Design review of a nanobody against a bacterial heme-binding protein

An isoleucine set among lysines and glutamates on the face of a helix marked this site on the target, a bacterial heme-binding protein. A second helical stretch added a methionine and an arginine. The binder was a 119-residue nanobody. All structures were modelled, and every effect on binding was calculated rather than measured.

Target sequence: MEISLQVAQDLVSKAIEKATIEFNAPICVAVCDKYGFLIAFGRMDGAPVRSIELSQGKAYTAARMGVDTDAFLERLHRENVPASYFCDQRLTGLPGGTVLKDAAGNMVGGAGISGLKPQEDLAIANMMAKRIKDI

Starting nanobody: EVQLVESGGGLVQAGGSLRLSCAASGFTFSDDTMYWYRQAPGKQRVVVASIDSLGETFYSNSVKGRFTISRDNAKNTVYLQMNSLKPEDTAVYYCARRAYGSPFSDLHWGQGTQVTVSS

Here is the predicted structure of the unmutated complex.
């Protein structure tokens, strides 16, 4: 299964809604396909400028590595290697990126959230990962 | 014509409960995201809760665990169950609707219902 633009835009919209309602603070949110190419992106007014690239990098990393970015960070720490050893400058170990899977468990893309505390970015990312299984 | 009519507001003692209702007409209710907003005296109108067509809900931190949004698509009605009410919950509560796929800022509003929580 491939993520349609309509599905990606729904996920972006819901991420923004959760950030607004539950955290009352602005984010950047990105959804990419299973290869790491961007499908949809949202930049809320007032989001930190650094979140523009970070949200996309988190989505990219989740899709390319097949794991959530917090799990990737744990791997980097456990193996004592920096992300740069993977020969891909777009990888980030910052939490807030998640693998998107369909209802059958197949990876279909990645999502990335930046702009809030790590736990809050993760909460939004986890909501997106759960939501895509239902749409 | 889109119409949203709130009811169920009133005066209640702190710690008490109220249930707000919003009767909707003039659109395909089951497809849309429905919201409760509130506006305290001298404050901006702020979102309290949302529920979408898939039943996913979001709550502001100030009400999470105390308020529950729900919808009944057969009756075209959205509800807000408010428990453990506090004086700071005093506000005009508004029902709002966003059509599927429309911008966040494109809301249709009800006229509001007053909720007053006395200490």
């Amino acid at each position: 299964m491939e993520i349609s633009l309509q599905v990606a835009q729904d996920l972006v919209s819901k991420a923004i809604e959760k950030a607004t309602i539950e955290f009352n603070a602005p984010i950047c949110v990105a959804v990419c396909d299973k290869y790491g190419f961007l499908i949809a992106f949202g930049r809320m007014d007032g989001a930190p400028v650094r979140s523009i690239e970070l949200s996309q990098g988190k989505a990219y990393t989740a899709a390319r590595m097949g794991v959530d970015t917090d799990a990737f960070l744990e791997r980097l720490h456990r193996e004592n290697v920096p992300a740069s050893y993977f020969c891909d400058q777009r990888l980030t170990g910052l939490p807030g990126g998640t693998v998107l899977k369909d209802a059958a468990g197949n990876m279909v893309g990645g999502a990335g959230i930046s702009g809030l505390k790590p736990q809050e970015d993760l909460a939004i990312a986890n909501m997106m990962a759960k939501r895509i299984k239902d749409i | 014509e889109v119409q949203l009519v709130e009811s169920g507001g009133g005066l209640v003692q702190a710690g008490g409960s109220l249930r707000l209702s919003c009767a909707a007409s003039g659109f395909t209710f089951s497809d849309d995201t429905m919201y409760w907003y509130r506006q305290a005296p001298g404050k901006q109108r702020v979102v309290v809760a949302s529920i979408d067509s898939l039943g996913e809900t979001f709550y502001s931190n100030s009400v999470k665990g105390r308020f529950t949004i729900s919808r009944d698509n057969a009756k075209n009605t959205v509800y807000l169950q408010m428990n453990s009410l506090k004086p700071e919950d005093t506000a005009v509560y508004y029902c709002a609707r966003r059509a599927y796929g429309s911008p966040f800022s494109d809301l249709h509003w009800g006229q509001g219902t007053q909720v007053t929580v006395s200490s």

Numbering ran sequentially along each chain, without an antibody scheme. In the starting model, the nanobody's F58 in CDR2 lay against target E17, K18, I21, E22 and M127, and framework V47 also met I21. Binder D52 formed salt bridges with target K14 and R131, and binder E56 with R131. Binder Y35 in CDR1 and R98 in CDR3 converged on target E17. Each mutation below was made in the nanobody and judged against the template, meaning the best design up to that point.

Y100P was predicted to be advantageous and became the template. The CDR3 tyrosine had made a hydrogen bond to target Q6, whereas proline held no lasting contact. The contacts did not explain the gain, although proline may have restrained the loop in a useful shape.

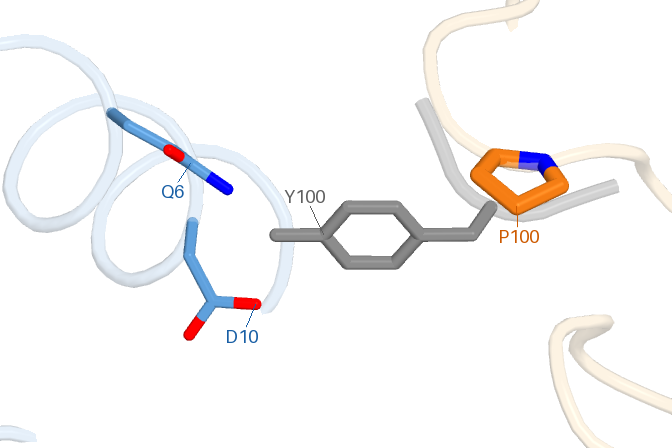
Y100P near target Q6 and D10, with the old side chain in gray, the new one in orange and target residues in blue. Only one of the repeated predictions is pictured each time, with dashes for its possible hydrogen bonds; the text goes by what most predictions agree on, which may be fewer bonds.

F104R underperformed badly in silico. The CDR3 phenylalanine had rested on target S13 and I16, and the mutant could not be placed reliably on the target. A charged side chain was probably a poor match for this small, partly hydrophobic patch.

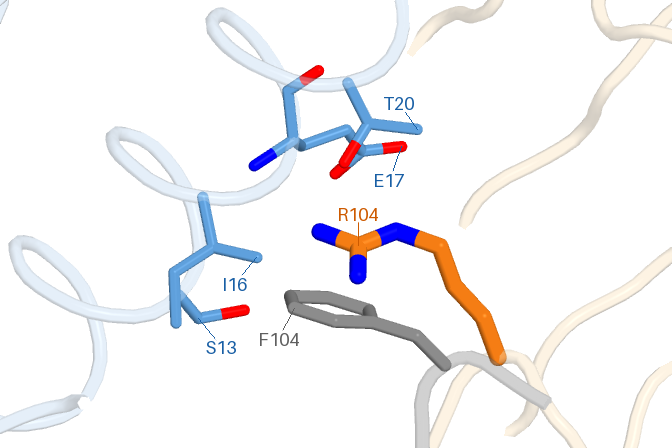
F104R laid onto the template's pose, with target S13, I16, E17 and T20.

With R98Y, predicted binding was far weaker. Arginine had formed a salt bridge with target E17, and tyrosine gave no dependable model of the complex. The charge was lost, but the larger problem may have been fitting a broad, rigid ring where a flexible chain had been.

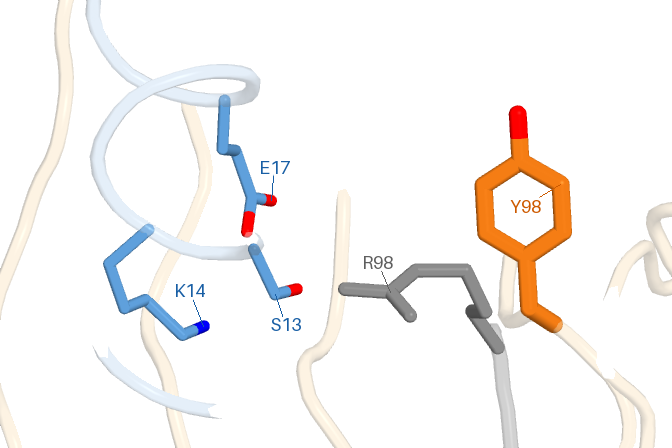
R98Y overlaid on the template's pose beside target S13, K14 and E17.

L54W + E56D + Y59F, all in CDR2, was predicted to be severely damaging. Binder E56 had lain against target M127 while pairing with R131. Binder L54 had only grazed target R131 and I135, as Y59 had grazed target I21 and E22. The mutant had no reliable pose. The shorter aspartate may have fallen short of its partners, or tryptophan may have crowded the edge of the site, but the effects could not be separated.

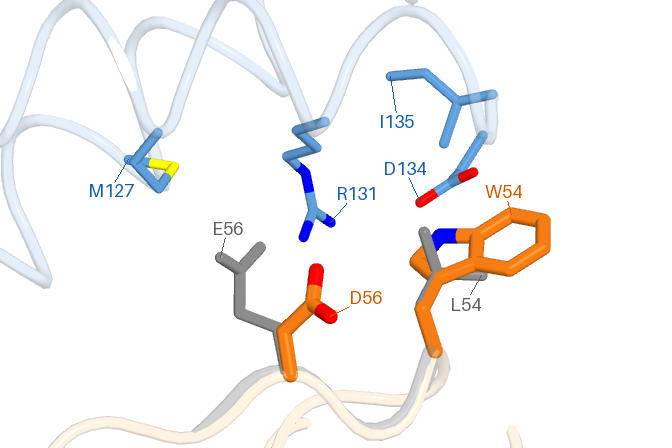
L54W and E56D laid onto the template's pose, with target M127, R131, D134 and I135.

F104P outperformed the template in silico and was carried forward with Y100P. The ring's packing against target S13 and I16 disappeared, and proline made no persistent contact in its place, so the contacts left the gain unexplained. Taken with F104R, this suggested that the position needed no aromatic ring and suited a compact, loop-stiffening residue much better than a long, charged one.

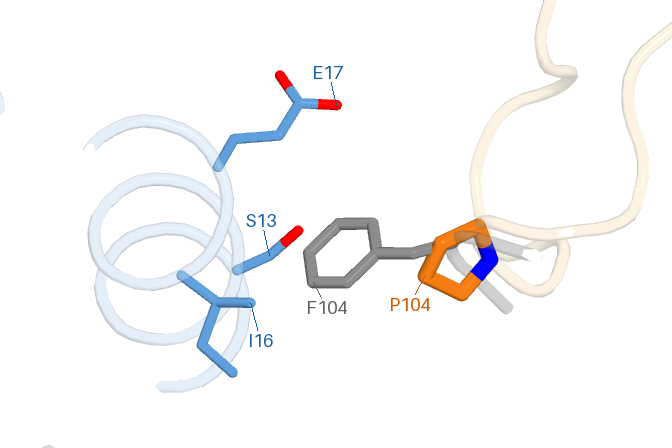
F104P beside target S13, I16 and E17.

For Y35K + E56T + Y59H, predicted binding was much weaker. Binder Y35 had both leaned on target E17 and hydrogen-bonded to it, E56 had formed a salt bridge with target R131, and Y59 had just brushed target I21 and E22. No trustworthy complex emerged for the mutant. Lysine could in principle pair with E17, but it lacked the flat surface of tyrosine, and threonine could not supply the charge of glutamate. Either loss might have mattered, and none of the three mutations was tested alone.

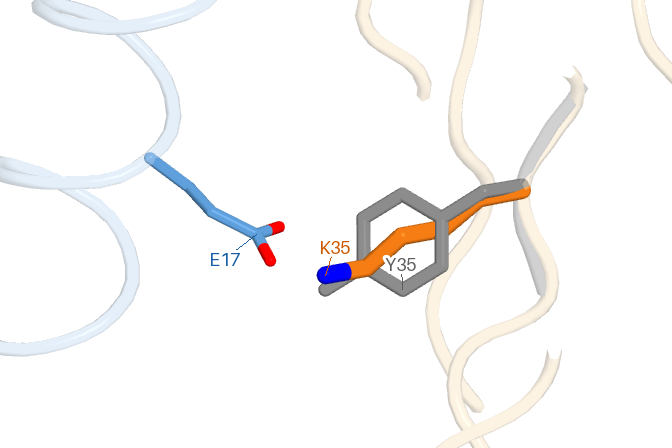
Y35K superimposed on the template's pose, next to target E17.

D32S + G55L + S105F gave stronger predicted binding, and all three mutations joined the two prolines in the template. Position 32 in CDR1 and position 55 in CDR2 had no sustained contact with the target before or after. In CDR3, S105 had likewise made none, whereas phenylalanine settled against target E17 and T20.

Elsewhere in this mutant, binder P104 now met target S13 and I16, and binder F58 reached target K14. Binder D52 stopped packing against K14, and framework K64 lost its salt bridge to target E22. A ring covering the methyl group of T20 and the aliphatic stem of E17 was a plausible source of the gain, though the improvement could be assigned only to the three mutations together.

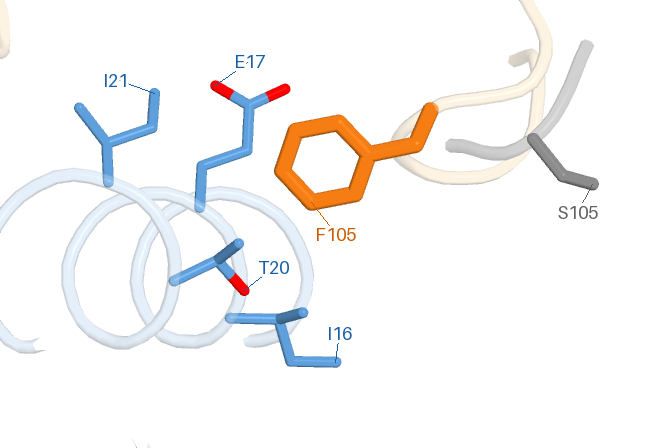
S105F with the previous binder laid onto the new pose, showing target I16, E17, T20 and I21.

L54D underperformed by a wide margin in silico. In this template leucine rested against target R131, and aspartate replaced that packing with a salt bridge. Binder E56 also gained a salt bridge, to target K14, but came away from target M127. The new ion pairs apparently did not repay the lost nonpolar contact, perhaps because charged groups at a protein surface are already well satisfied by water.

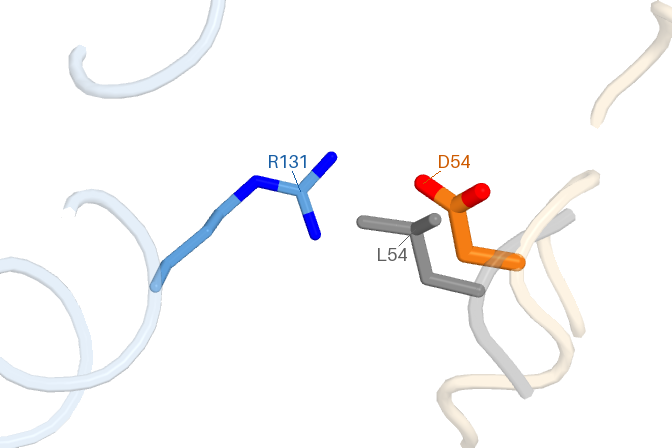
L54D next to target R131.

L54T + F58R + F105L was predicted to be highly damaging. The nanobody adopted a different pose, in which threonine 54 lost the contact that leucine had made with target R131. Binder F58 had spanned target K14, E17, K18, I21 and E22, whereas arginine lay on T20 and I21 and hydrogen-bonded to N24. Binder position 105 left target E17 and T20 for Q119. Replacing three packing side chains at once probably removed too much of what held the original orientation.

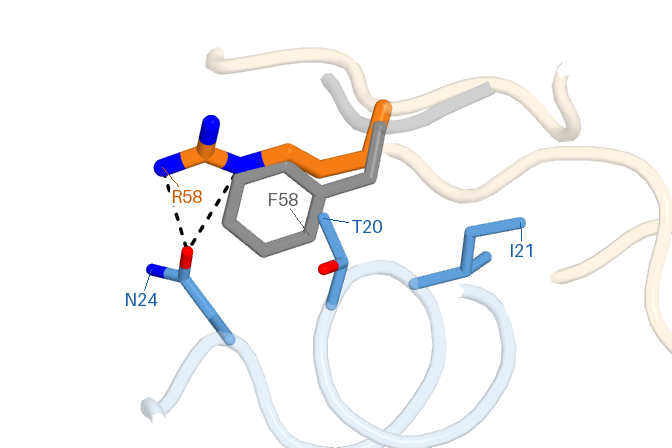
F58R in the triple mutant, with the template laid onto the new pose and target T20, I21 and N24 drawn.

F58R alone also made predicted binding far weaker. Arginine still lay against target K18 and I21 and formed a salt bridge with E22, but it gave up the ring's broader coverage and put a positive charge close to K18. Binder R98 also came near the like-charged target K14, and binder E56 lost its packing on target M127, although binder D52 regained its own on K14. This stretch of helix, charged as it was, seemed to prefer a neutral ring lying across I21 and the hydrocarbon stems of its neighbours.

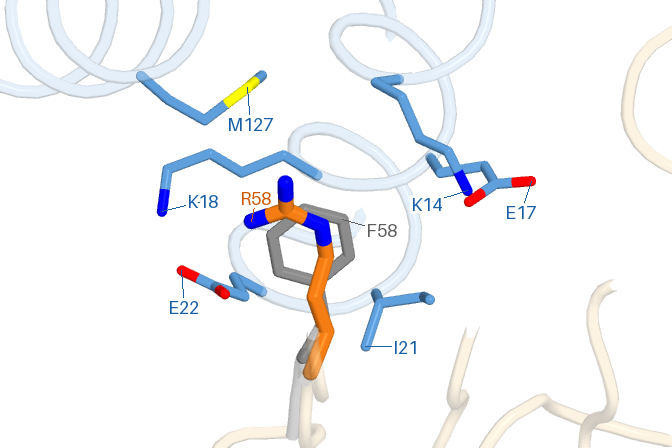
F58R among target K14, E17, K18, I21, E22 and M127.

Y59I was predicted to be tolerated, with essentially no change, and the template kept its tyrosine. Both side chains only skimmed target I21 and E22, which was consistent with a peripheral position that contributed little directly.

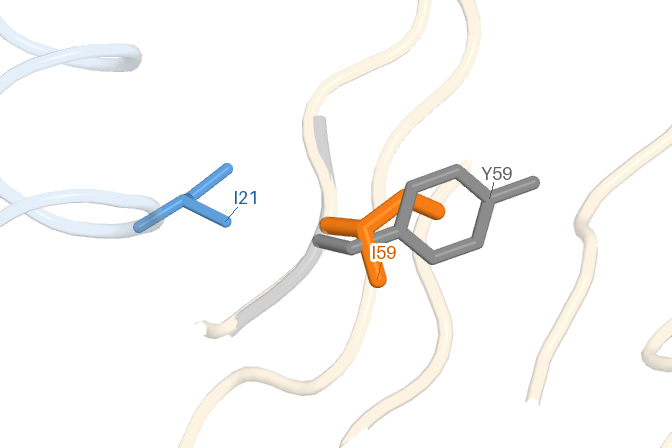
Y59I near target I21.

S50W strongly underperformed in silico. The small CDR2 serine had scarcely reached target I21, and tryptophan made only glancing contact with K14, I21 and E22 while the pose shifted. Binder T33 and S53 gained hydrogen bonds to target K14 and R131 respectively, and binder L54 met target D134. In exchange, binder Y35 lost its packing on target E17, D52 its salt bridge to target R131, and E56 its packing on target M127. The large indole probably pushed the nanobody out of its seat without gaining a close fit of its own.

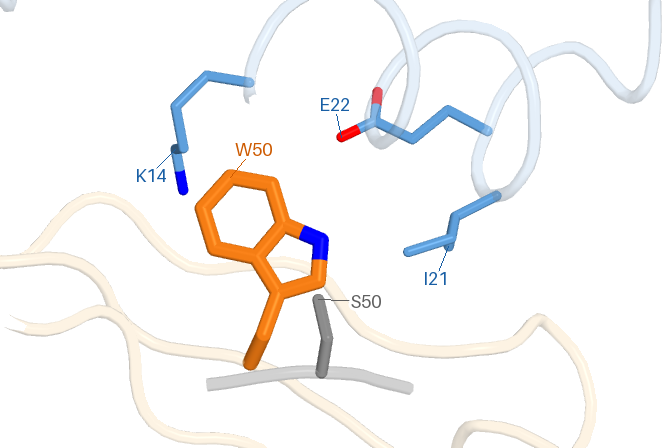
S50W with target K14, I21 and E22.

R98N left predicted binding about the same and was not carried forward. The salt bridge to target E17 vanished, and asparagine made no stable contact. Binder D52 recovered its packing on target K14 and binder K64 its salt bridge with target E22, while binder Y35 and F58 lost their packing on E17 and K14 respectively. The arginine's charge thus appeared dispensable in this template. That pointed to size or shape as the trouble with R98Y, although the tyrosine had been tested on an earlier template.

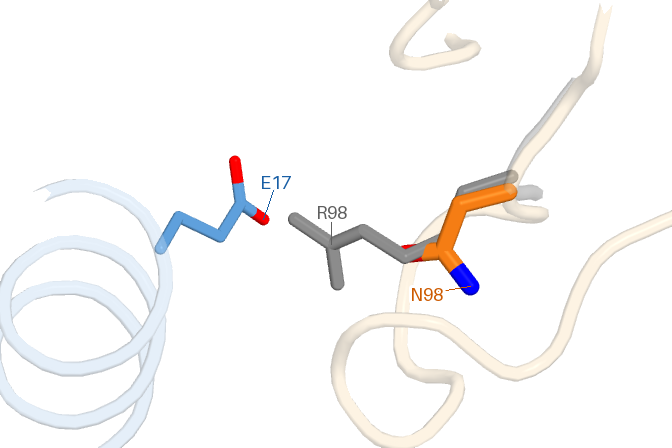
R98N beside target E17.

With L54E, the mutant fell far below the template in silico. Where leucine had packed against target R131, glutamate hardly touched it. Since both acids fared poorly here, the position seemed to call for nonpolar contact with the arginine's side chain more than for an opposite charge. An extra acid close to binder D52 and E56 may also have concentrated too much negative charge in the loop.

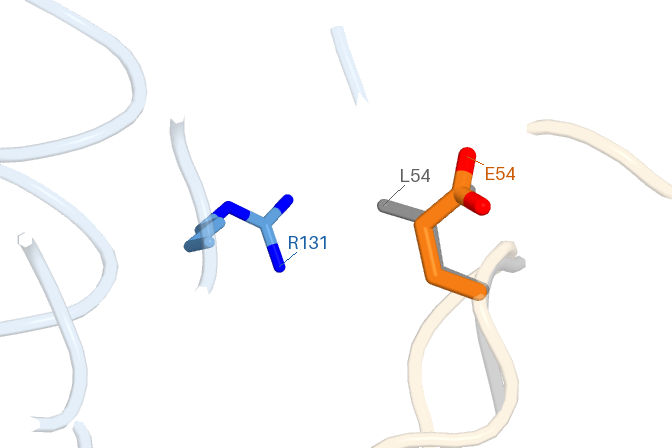
L54E beside target R131.

E56V + F58L + F105L was predicted to be very damaging. Valine 56 touched target K14 but gave up both the packing on M127 and the salt bridge with R131. Leucine 58 kept target E17, K18 and I21 but no longer reached K14 or E22, and leucine 105 lost its hold on target E17 and T20. All three replacements were hydrophobic, which suggested that reach, shape or charge also mattered, though no single mutation could be blamed.

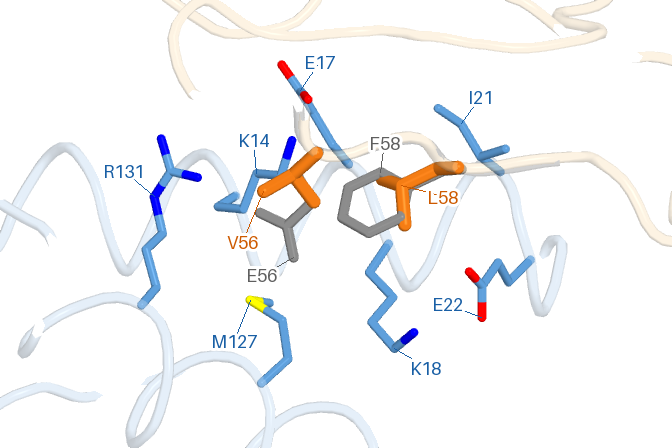
F58L and E56V with target K14, E17, K18, I21, E22, M127 and R131.

The best design overall carried D32S + G55L + Y100P + F104P + S105F. It far outperformed the starting nanobody in silico, and its interface was modelled with confidence.

Final nanobody: EVQLVESGGGLVQAGGSLRLSCAASGFTFSDSTMYWYRQAPGKQRVVVASIDSLLETFYSNSVKGRFTISRDNAKNTVYLQMNSLKPEDTAVYYCARRAPGSPPFDLHWGQGTQVTVSS

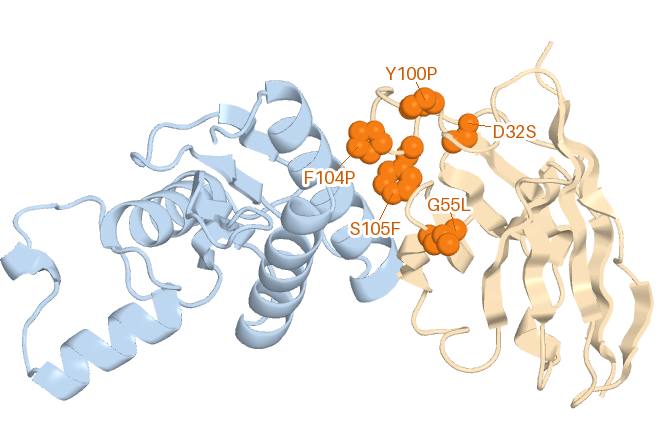
The whole final complex, with the target in pale blue, the binder in pale orange and the side chains that differ from the start as orange spheres.

The predictions favored a binder that covered the target helix around E17 and I21 with neutral, mostly aromatic side chains. Phenylalanine at binder position 58 lay at the centre, flanked by V47 on target I21, Y35 hydrogen-bonded to target E17, and F105 over target E17 and T20. Toward target R131, they favored a nonpolar leucine at binder position 54 between two acids, D52 pairing with target K14 and R131, and E56 pairing with R131 while resting on target M127. Single mutants supported the choices at 54 and 58, whereas the others rested on modelled contacts or combined mutations.

In CDR3, the predictions favored proline at 100 and 104, and position 98 accepted either arginine or asparagine. Position 59 in CDR2 tolerated isoleucine. They disfavored acids at 54, arginine at 58 or 104, tryptophan at 50 and tyrosine at 98. Despite the many charges on this site, trading a well-packed nonpolar side chain for a salt bridge gave much weaker predicted binding at both 54 and 58.